User: How can a binder grip a helical surface where charged groups, which are costly to take out of water, lie among greasy side chains? The target is a bacterial DUF4298 domain-containing protein.

Target sequence: MKVLDKLKLLKEAYSDEVELDRVLGKLLDIVLSQYRLRLERYNEELQKFEARYGMKSDEFYRRFEAGELGDAMDFFEWAGLYELRLDILEKIHRLESAS

Starting nanobody: EVQLVESGGGLVQPGGSLRLSCAASGFTFSDYHMSWVRQAPGKGLEWIGRITLRGRAFYNPSLKSLVTISRDNSKNTLYLQMNSLRAEDTATYYCARVPLDLAGRSGYDLDALDYWGQGTTVTVSS

Structure prediction before any mutation:
């Protein structure tokens, strides 16, 4: 049974769209909570780089992209982590904007 | 289930070029950094490079002039372009996934890769 078939059956089973909307909202809250937990872990790891180098990650990323900092292995790892954070923030914003 | 399937290996003459592909399924490919690793016959694993989810690649310095890593997120596919191949590049080539929670680990830390493909064999011989 495909995802769309399951959605159709749920719509048919719930005669009150208000109740189905409430249930779907709870599922989205679970997904959002999982995203926020992952964001928290990325922020914790970014803080380790920030402490090591005495620089905020936003400033680091700007300067790294501009070629101002060189090519240390740590900088590639820091930049990749920053990119993961940007991606999860975008996902969170999309879910929050849909409400 | 997570699956990574490499292809494009085979016999190539010295000085030749080859592009390897890694087809990904069972996870959201565009969310993950990815790596290429190789193993020459009778030798240990050698990290080739990593590509971020946004397409930024960095490489083992000893291989930097040989390889280019790219990805096409719309096709769930990771690529390894190899040029000017030599006999010592004969190896099995693996793609591997970098876990989402591996911030701060070195790109060449092979213990940090959670899923591996079966590999594709490249033989460089005249």
């Amino acid at each position: 049974m495909k995802v769309l078939d399951k959605l159709k059956l749920l719509k048919e089973a719930y005669s009150d769209e208000v109740e189905l909307d409430r249930v779907l909202g709870k599922l989205l809250d679970i997904v959002l909570s999982q995203y926020r937990l992952r964001l928290e872990r990325y922020n914790e790891e970014l803080q380790k780089f920030e402490a090591r180098y005495g620089m905020k990650s936003d400033e680091f990323y700007r300067r790294f992209e501009a070629g101002e900092l060189g090519d240390a292995m740590d900088f590639f790892e820091w930049a990749g982590l920053y990119e993961l954070r940007l991606d999860i923030l975008e996902k969170i914003h999309r879910l929050e904007s849909a409400s | 289930e997570v699956q990574l399937v490499e292809s494009g290996g085979g016999l190539v003459q010295p000085g030749g070029s080859l592009r390897l592909s890694c087809a990904a399924s069972g996870f959201t490919f565009s969310d993950y950094h990815m790596s290429w690793v190789r193993q020459a016959p009778g030798k240990g694993l050698e990290w080739i490079g990593r590509i971020t989810l946004r397409g930024r690649a960095f490489y083992n310095p000893s291989l930097k002039s040989l390889v280019t890593i790219s990805r096409d997120n719309s096709k769930n596919t990771l690529y390894l372009q190899m040029n000017s191949l030599r006999a010592e590049d004969t190896a099995t080539y693996y793609c591997a996934r970098v876990p989402l929670d591996l911030a701060g680990r070195s790109g060449y830390d092979l213990d940090a890769l959670d899923y591996w493909g079966q590999g594709t064999t490249v033989t460089v011989s005249s």

Expert: It has to balance covering nonpolar surface against finding partners for buried polar groups. All structures and outcomes here are computed predictions, not measurements. Numbering is sequential along each chain, with no antibody scheme.

User: In the first round, does Phe58→Gly improve the binder's affinity?

Expert: Yes, predicted affinity improves, making this the current lead. In the CDR2 loop, Phe58 rests on target Met73 and Phe76, whereas glycine only grazes Phe76. Binder Arg50 and Thr52 now reach Phe76, so removing the ring may let its neighbours settle closer.

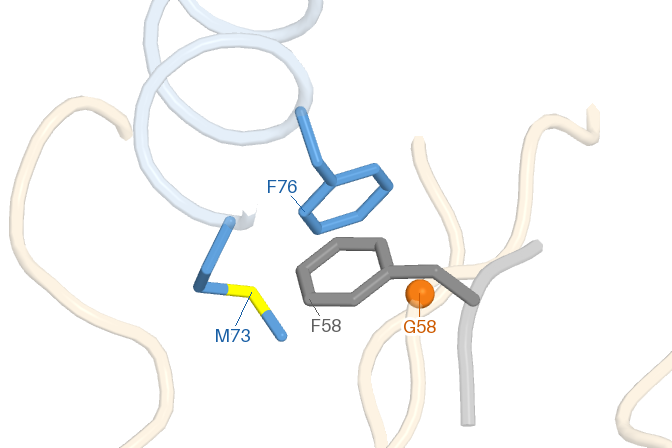
Phe58→Gly beside target Met73 and Phe76, with the old side chain gray, the new orange and target residues blue. Throughout, dashed lines are the polar contacts of just the one model drawn; the text follows the consensus of the predictions, so the two can differ.

User: Arg56→His/Gly58→Leu/Leu100→Phe: keep or toss?

Expert: Either, as predicted binding is about the same; the lead stays. His56 retains target Phe64 but loses the salt bridges to Glu65 and Glu83, while Leu58 covers target Met73 and Phe76. In CDR3, Phe100 still meets target Arg38 but loses the backbone hydrogen bond to Tyr42. Gains and losses may cancel.

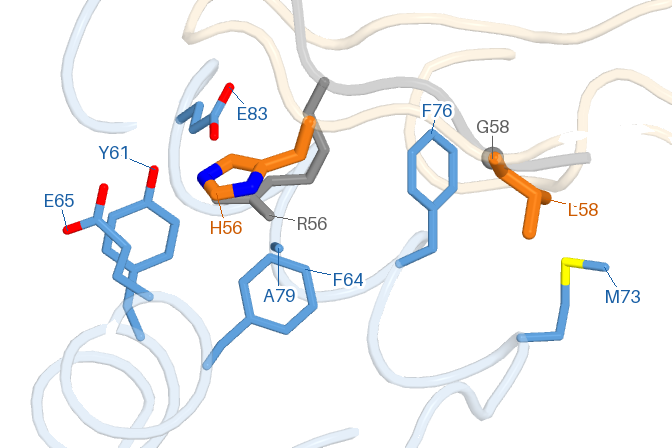
Arg56→His/Gly58→Leu near target Phe64, Glu65, Met73, Phe76 and Glu83.

User: Gain, loss or no change from Leu53→Arg?

Expert: A large predicted loss. Leu53 in CDR2 lies against target Glu83, Leu84 and Asp87. Arginine pairs with both acids but leaves Leu84. The pose shifts, and binder His33 loses its hydrogen bond to target Gly80. The new salt bridges apparently cannot replace leucine's fit.

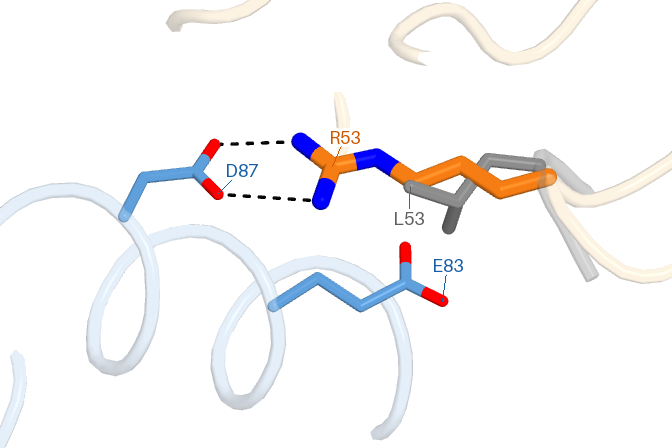
Leu53→Arg near target Glu83 and Asp87, with the old binder laid onto the new pose.

User: Does Asp31→His/Ala103→Tyr improve affinity?

Expert: No, predicted affinity drops sharply. In CDR1, Asp31's salt bridge to target Lys91 gives way to a faint histidine contact. In CDR3, position 103 trades target Leu84 for Arg41. Either mutation could be responsible.

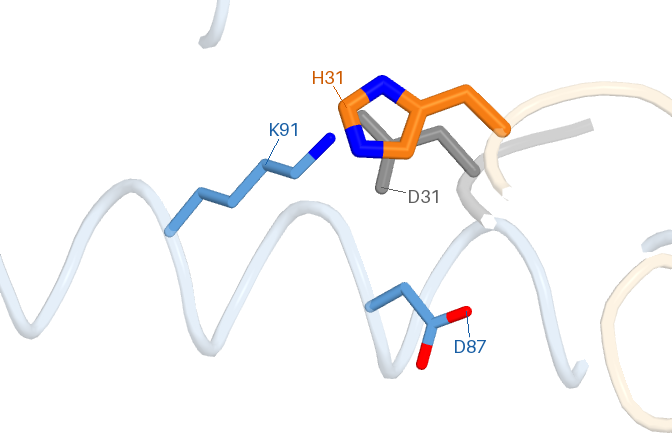
Asp31→His beside target Asp87 and Lys91.

User: Arg54→His/Gly104→Leu: keep or toss?

Expert: Toss; modelled binding worsens. Both residues at binder position 54 lean on target Glu83. Gly104 skims target Phe49, Glu77 and Leu81, while leucine skims Arg41. These small differences do not explain the decline.

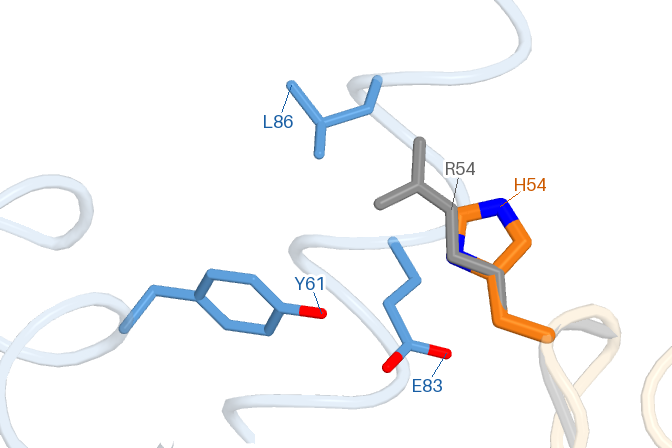
Arg54→His near target Tyr61, Glu83 and Leu86.

User: Gain, loss or no change from Arg54→Asn/Leu100→Met?

Expert: A predicted loss. Asn54 still touches target Glu83, and Met100 preserves leucine's contacts with target Arg38 and Tyr42. The contacts offer no clear cause, though removing a positive charge near an acidic surface might matter.

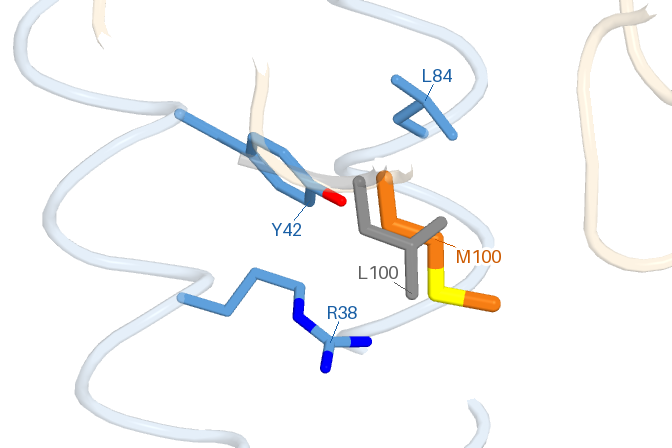
Leu100→Met near target Arg38, Tyr42 and Leu84.

User: Is affinity improved by Leu53→Tyr/Arg56→Tyr?

Expert: No, it is predicted to fall steeply. In the lead, Leu53 fits against target Leu84, and Arg56 bridges target Glu65 and Glu83. The variant cannot be placed reliably, so the tyrosines' contacts are unknown.

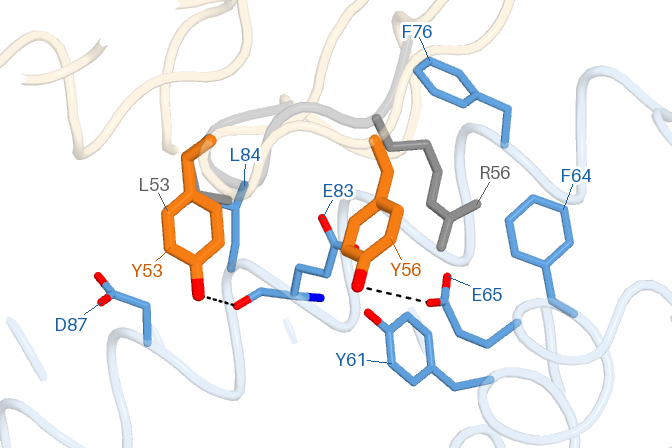
Leu53→Tyr/Arg56→Tyr with target Phe64, Glu65, Glu83, Leu84 and Asp87.

User: His33→Gly/Ala57→Trp: keep or toss?

Expert: Toss; predicted binding is far worse, with no dependable pose. His33 in CDR1 lies over target Gly80 and Leu84 and hydrogen-bonds to the Gly80 backbone. Glycine removes that ring, while tryptophan adds bulk where Ala57 only brushes target Phe76. Either could disrupt the fit.

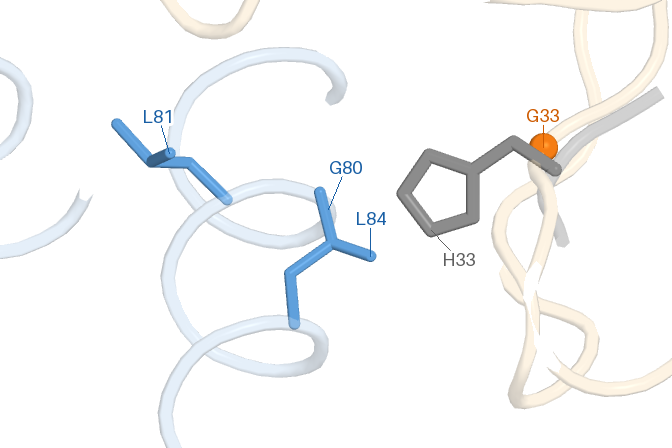
His33→Gly beside target Gly80, Leu81 and Leu84.

User: Gain, loss or no change from Tyr59→Met/Leu100→Ile/Gly107→His?

Expert: A computed loss. Ile100 keeps leucine's contacts, and Met59 gives up only a light touch on target Met73. His107 loses glycine's backbone hydrogen bond to target Glu77, and binder Arg56 loses its bridge to target Glu83. Those polar losses may be the cost.

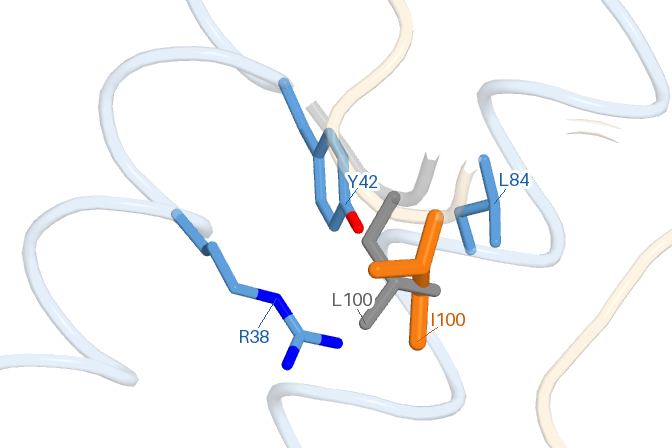
Leu100→Ile near target Arg38, Tyr42 and Leu84.

User: Does Thr52→Ser/Arg56→Lys/Leu100→Lys improve affinity?

Expert: No, predicted affinity drops. Ser52 keeps the hydrogen bond to target Glu83 but, lacking threonine's methyl, no longer rests on Phe76. Lys56 preserves both salt bridges yet also leaves Phe76. Lys100 puts a positive charge beside target Arg38. Thinner packing and repulsion are both plausible causes.

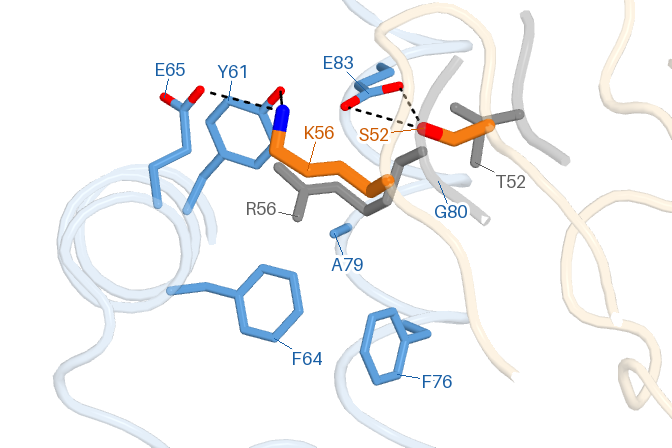
Thr52→Ser/Arg56→Lys near target Tyr61, Glu65, Phe76 and Glu83.

User: His33→Asn/Ser106→Asn: keep or toss?

Expert: Toss; modelled binding worsens greatly. Asn33 scarcely reaches target Gly80 and Leu84 and loses histidine's hydrogen bond. Binder position 106 only grazes target Glu77 either way, so His33's removal is the likelier cause, though it is not isolated.

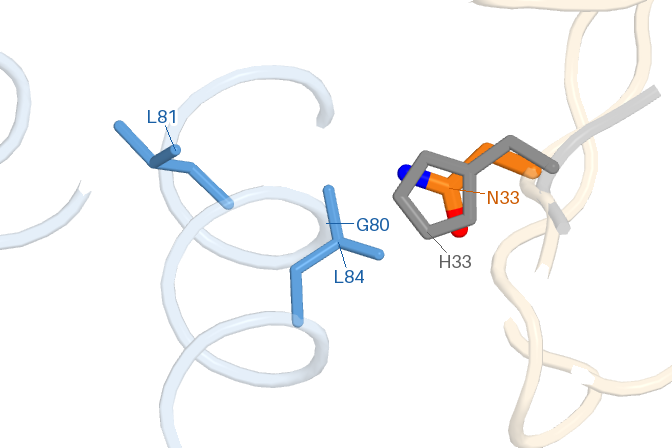
His33→Asn beside target Gly80, Leu81 and Leu84.

User: Gain, loss or no change from Leu53→Tyr/Arg56→Asn/Tyr59→Val?

Expert: A large predicted loss. These mutations replace the leucine against target Leu84, remove the charge facing target Glu65 and Glu83, and shorten a side chain near target Met73. No trustworthy pose emerges to show new contacts.

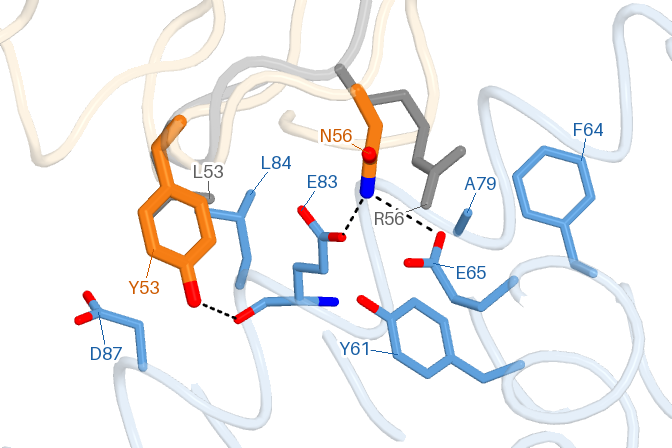
Leu53→Tyr/Arg56→Asn with target Phe64, Glu65, Glu83, Leu84 and Asp87.

User: Does Arg56→Phe/Gly107→Phe improve affinity?

Expert: Yes, predicted affinity improves, and this becomes the current lead. Phe56 gives up arginine's salt bridges and lies against target Phe64 and Glu65. Phe107 keeps the backbone hydrogen bond to target Glu77 and adds packing against Met73, Phe76 and Glu77. The backbones of binder Leu53 and Arg54 also gain hydrogen bonds to target Glu83. Covering nonpolar surface may outweigh the lost charge pairs, but neither ring can be credited alone.

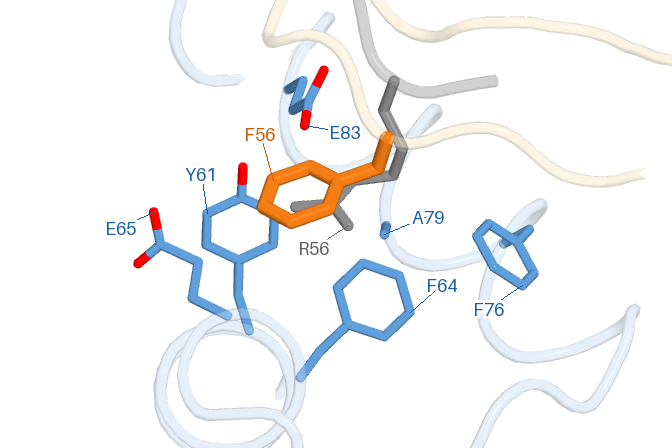
Arg56→Phe near target Phe64, Glu65, Phe76 and Glu83.

User: Arg54→Tyr/Phe56→Asp/Leu100→Arg: keep or toss?

Expert: Toss; predicted binding is much worse, and the pose is uncertain. Judging from the lead, Asp56 would replace the ring on target Phe64 with an acid near Glu65, and Arg100 would face target Arg38. Both could repel, while Tyr54 removes a positive charge near target Glu83.

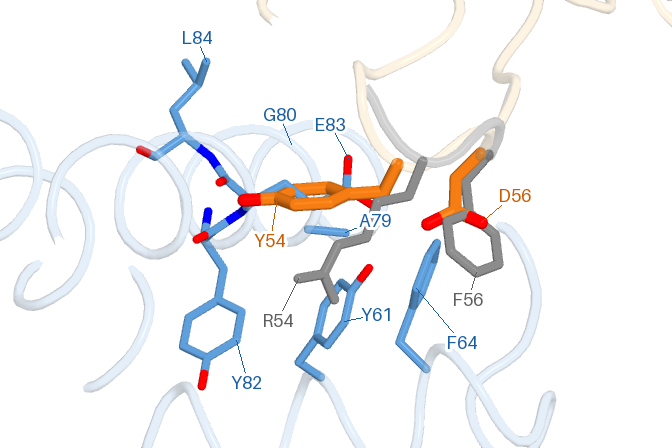
Arg54→Tyr/Phe56→Asp laid onto the earlier design's pose, near target Tyr61, Phe64 and Glu83.

User: Gain, loss or no change from Asp31→Phe/Leu53→Lys/Gly58→Leu?

Expert: A large computed loss. Phe31 touches target Lys91 without aspartate's salt bridge, and Leu58 refills the space by target Met73 and Phe76. Lys53 loses target Leu84, as arginine does there, which makes it a suspect among the three.

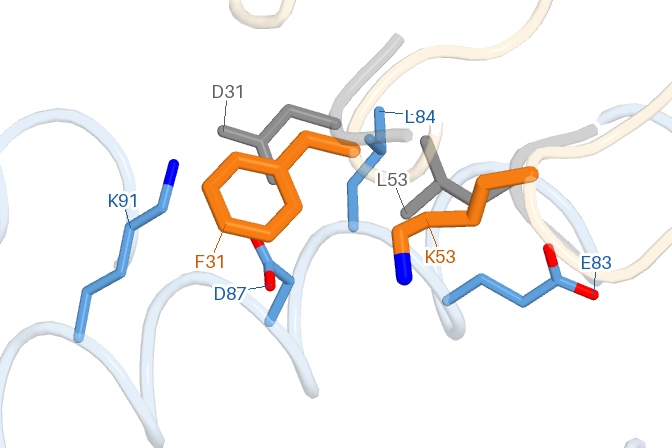
Asp31→Phe/Leu53→Lys near target Glu83, Leu84, Asp87 and Lys91.

User: Is affinity improved by Asp31→Ser/Asp101→Glu/Tyr108→Lys?

Expert: Yes, predicted affinity improves, and all three join the current lead. Asp31 pairs with target Lys91 but sits near the like-charged Asp87; neutral serine hydrogen-bonds to both, plausibly easing repulsion. The longer Glu101 moves its salt bridge from target Arg41 to Arg38. Lys108 loses tyrosine's contact with target Met73 and finds no steady partner. Their separate contributions are unknown.

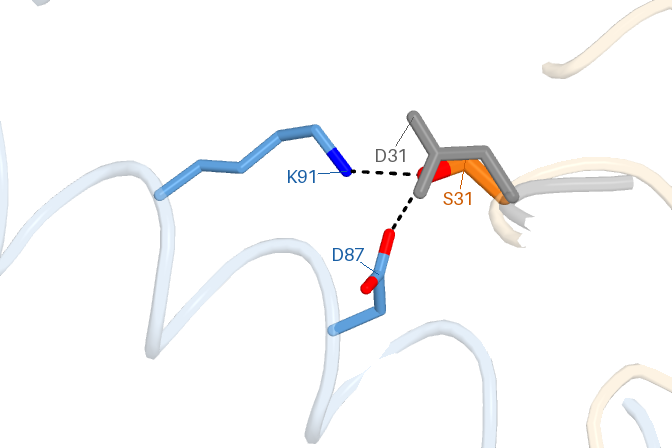
Asp31→Ser beside target Asp87 and Lys91.

User: Leu53→Tyr: keep or toss?

Expert: Toss; predicted binding worsens greatly. Tyrosine still meets target Glu83 and Asp87 and hydrogen-bonds to the Glu83 backbone, but loses Leu84. Binder Ser31 also loses both hydrogen bonds. The ring seems to fit poorly where leucine sits.

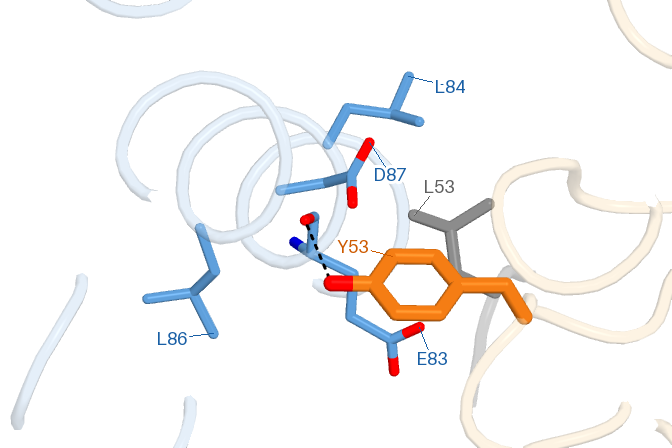
Leu53→Tyr near target Glu83, Leu84, Leu86 and Asp87.

User: Which design is best overall?

Expert: The one carrying Asp31→Ser/Arg56→Phe/Phe58→Gly/Asp101→Glu/Gly107→Phe/Tyr108→Lys. It is predicted to bind far better than the start, with a confidently modelled interface.

Its sequence: EVQLVESGGGLVQPGGSLRLSCAASGFTFSSYHMSWVRQAPGKGLEWIGRITLRGFAGYNPSLKSLVTISRDNSKNTLYLQMNSLRAEDTATYYCARVPLELAGRSFKDLDALDYWGQGTTVTVSS

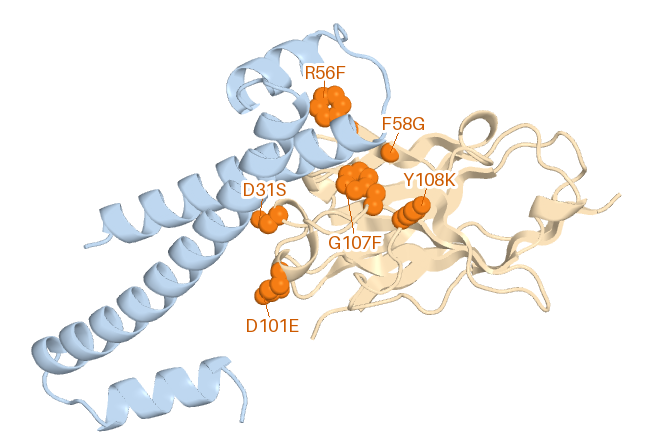
The whole final complex, with the target pale blue, the binder pale orange and side chains that differ from the start as orange spheres.

User: What does this target want from a binder?

Expert: The predictions favor a close fit along the target helix bearing Gly80, Glu83 and Leu84. Binder His33 supplies a ring that bonds to the Gly80 backbone, Thr52 a hydroxyl for Glu83, and Leu53 a branched nonpolar side chain for Leu84.

They also favor binder Phe56 and Phe107 together over target Phe64, Met73 and Phe76, with Gly58 leaving room. At the charged edges, the best design sets neutral, polar Ser31 by target Asp87 and Lys91, and nonpolar Leu100 and acidic Glu101 by target Arg38.

The clearest things to avoid are arginine and tyrosine at binder position 53. Combined mutations also argue, less directly, against shrinking His33, replacing Arg54, or putting an acid at 56 or a positive charge at 100.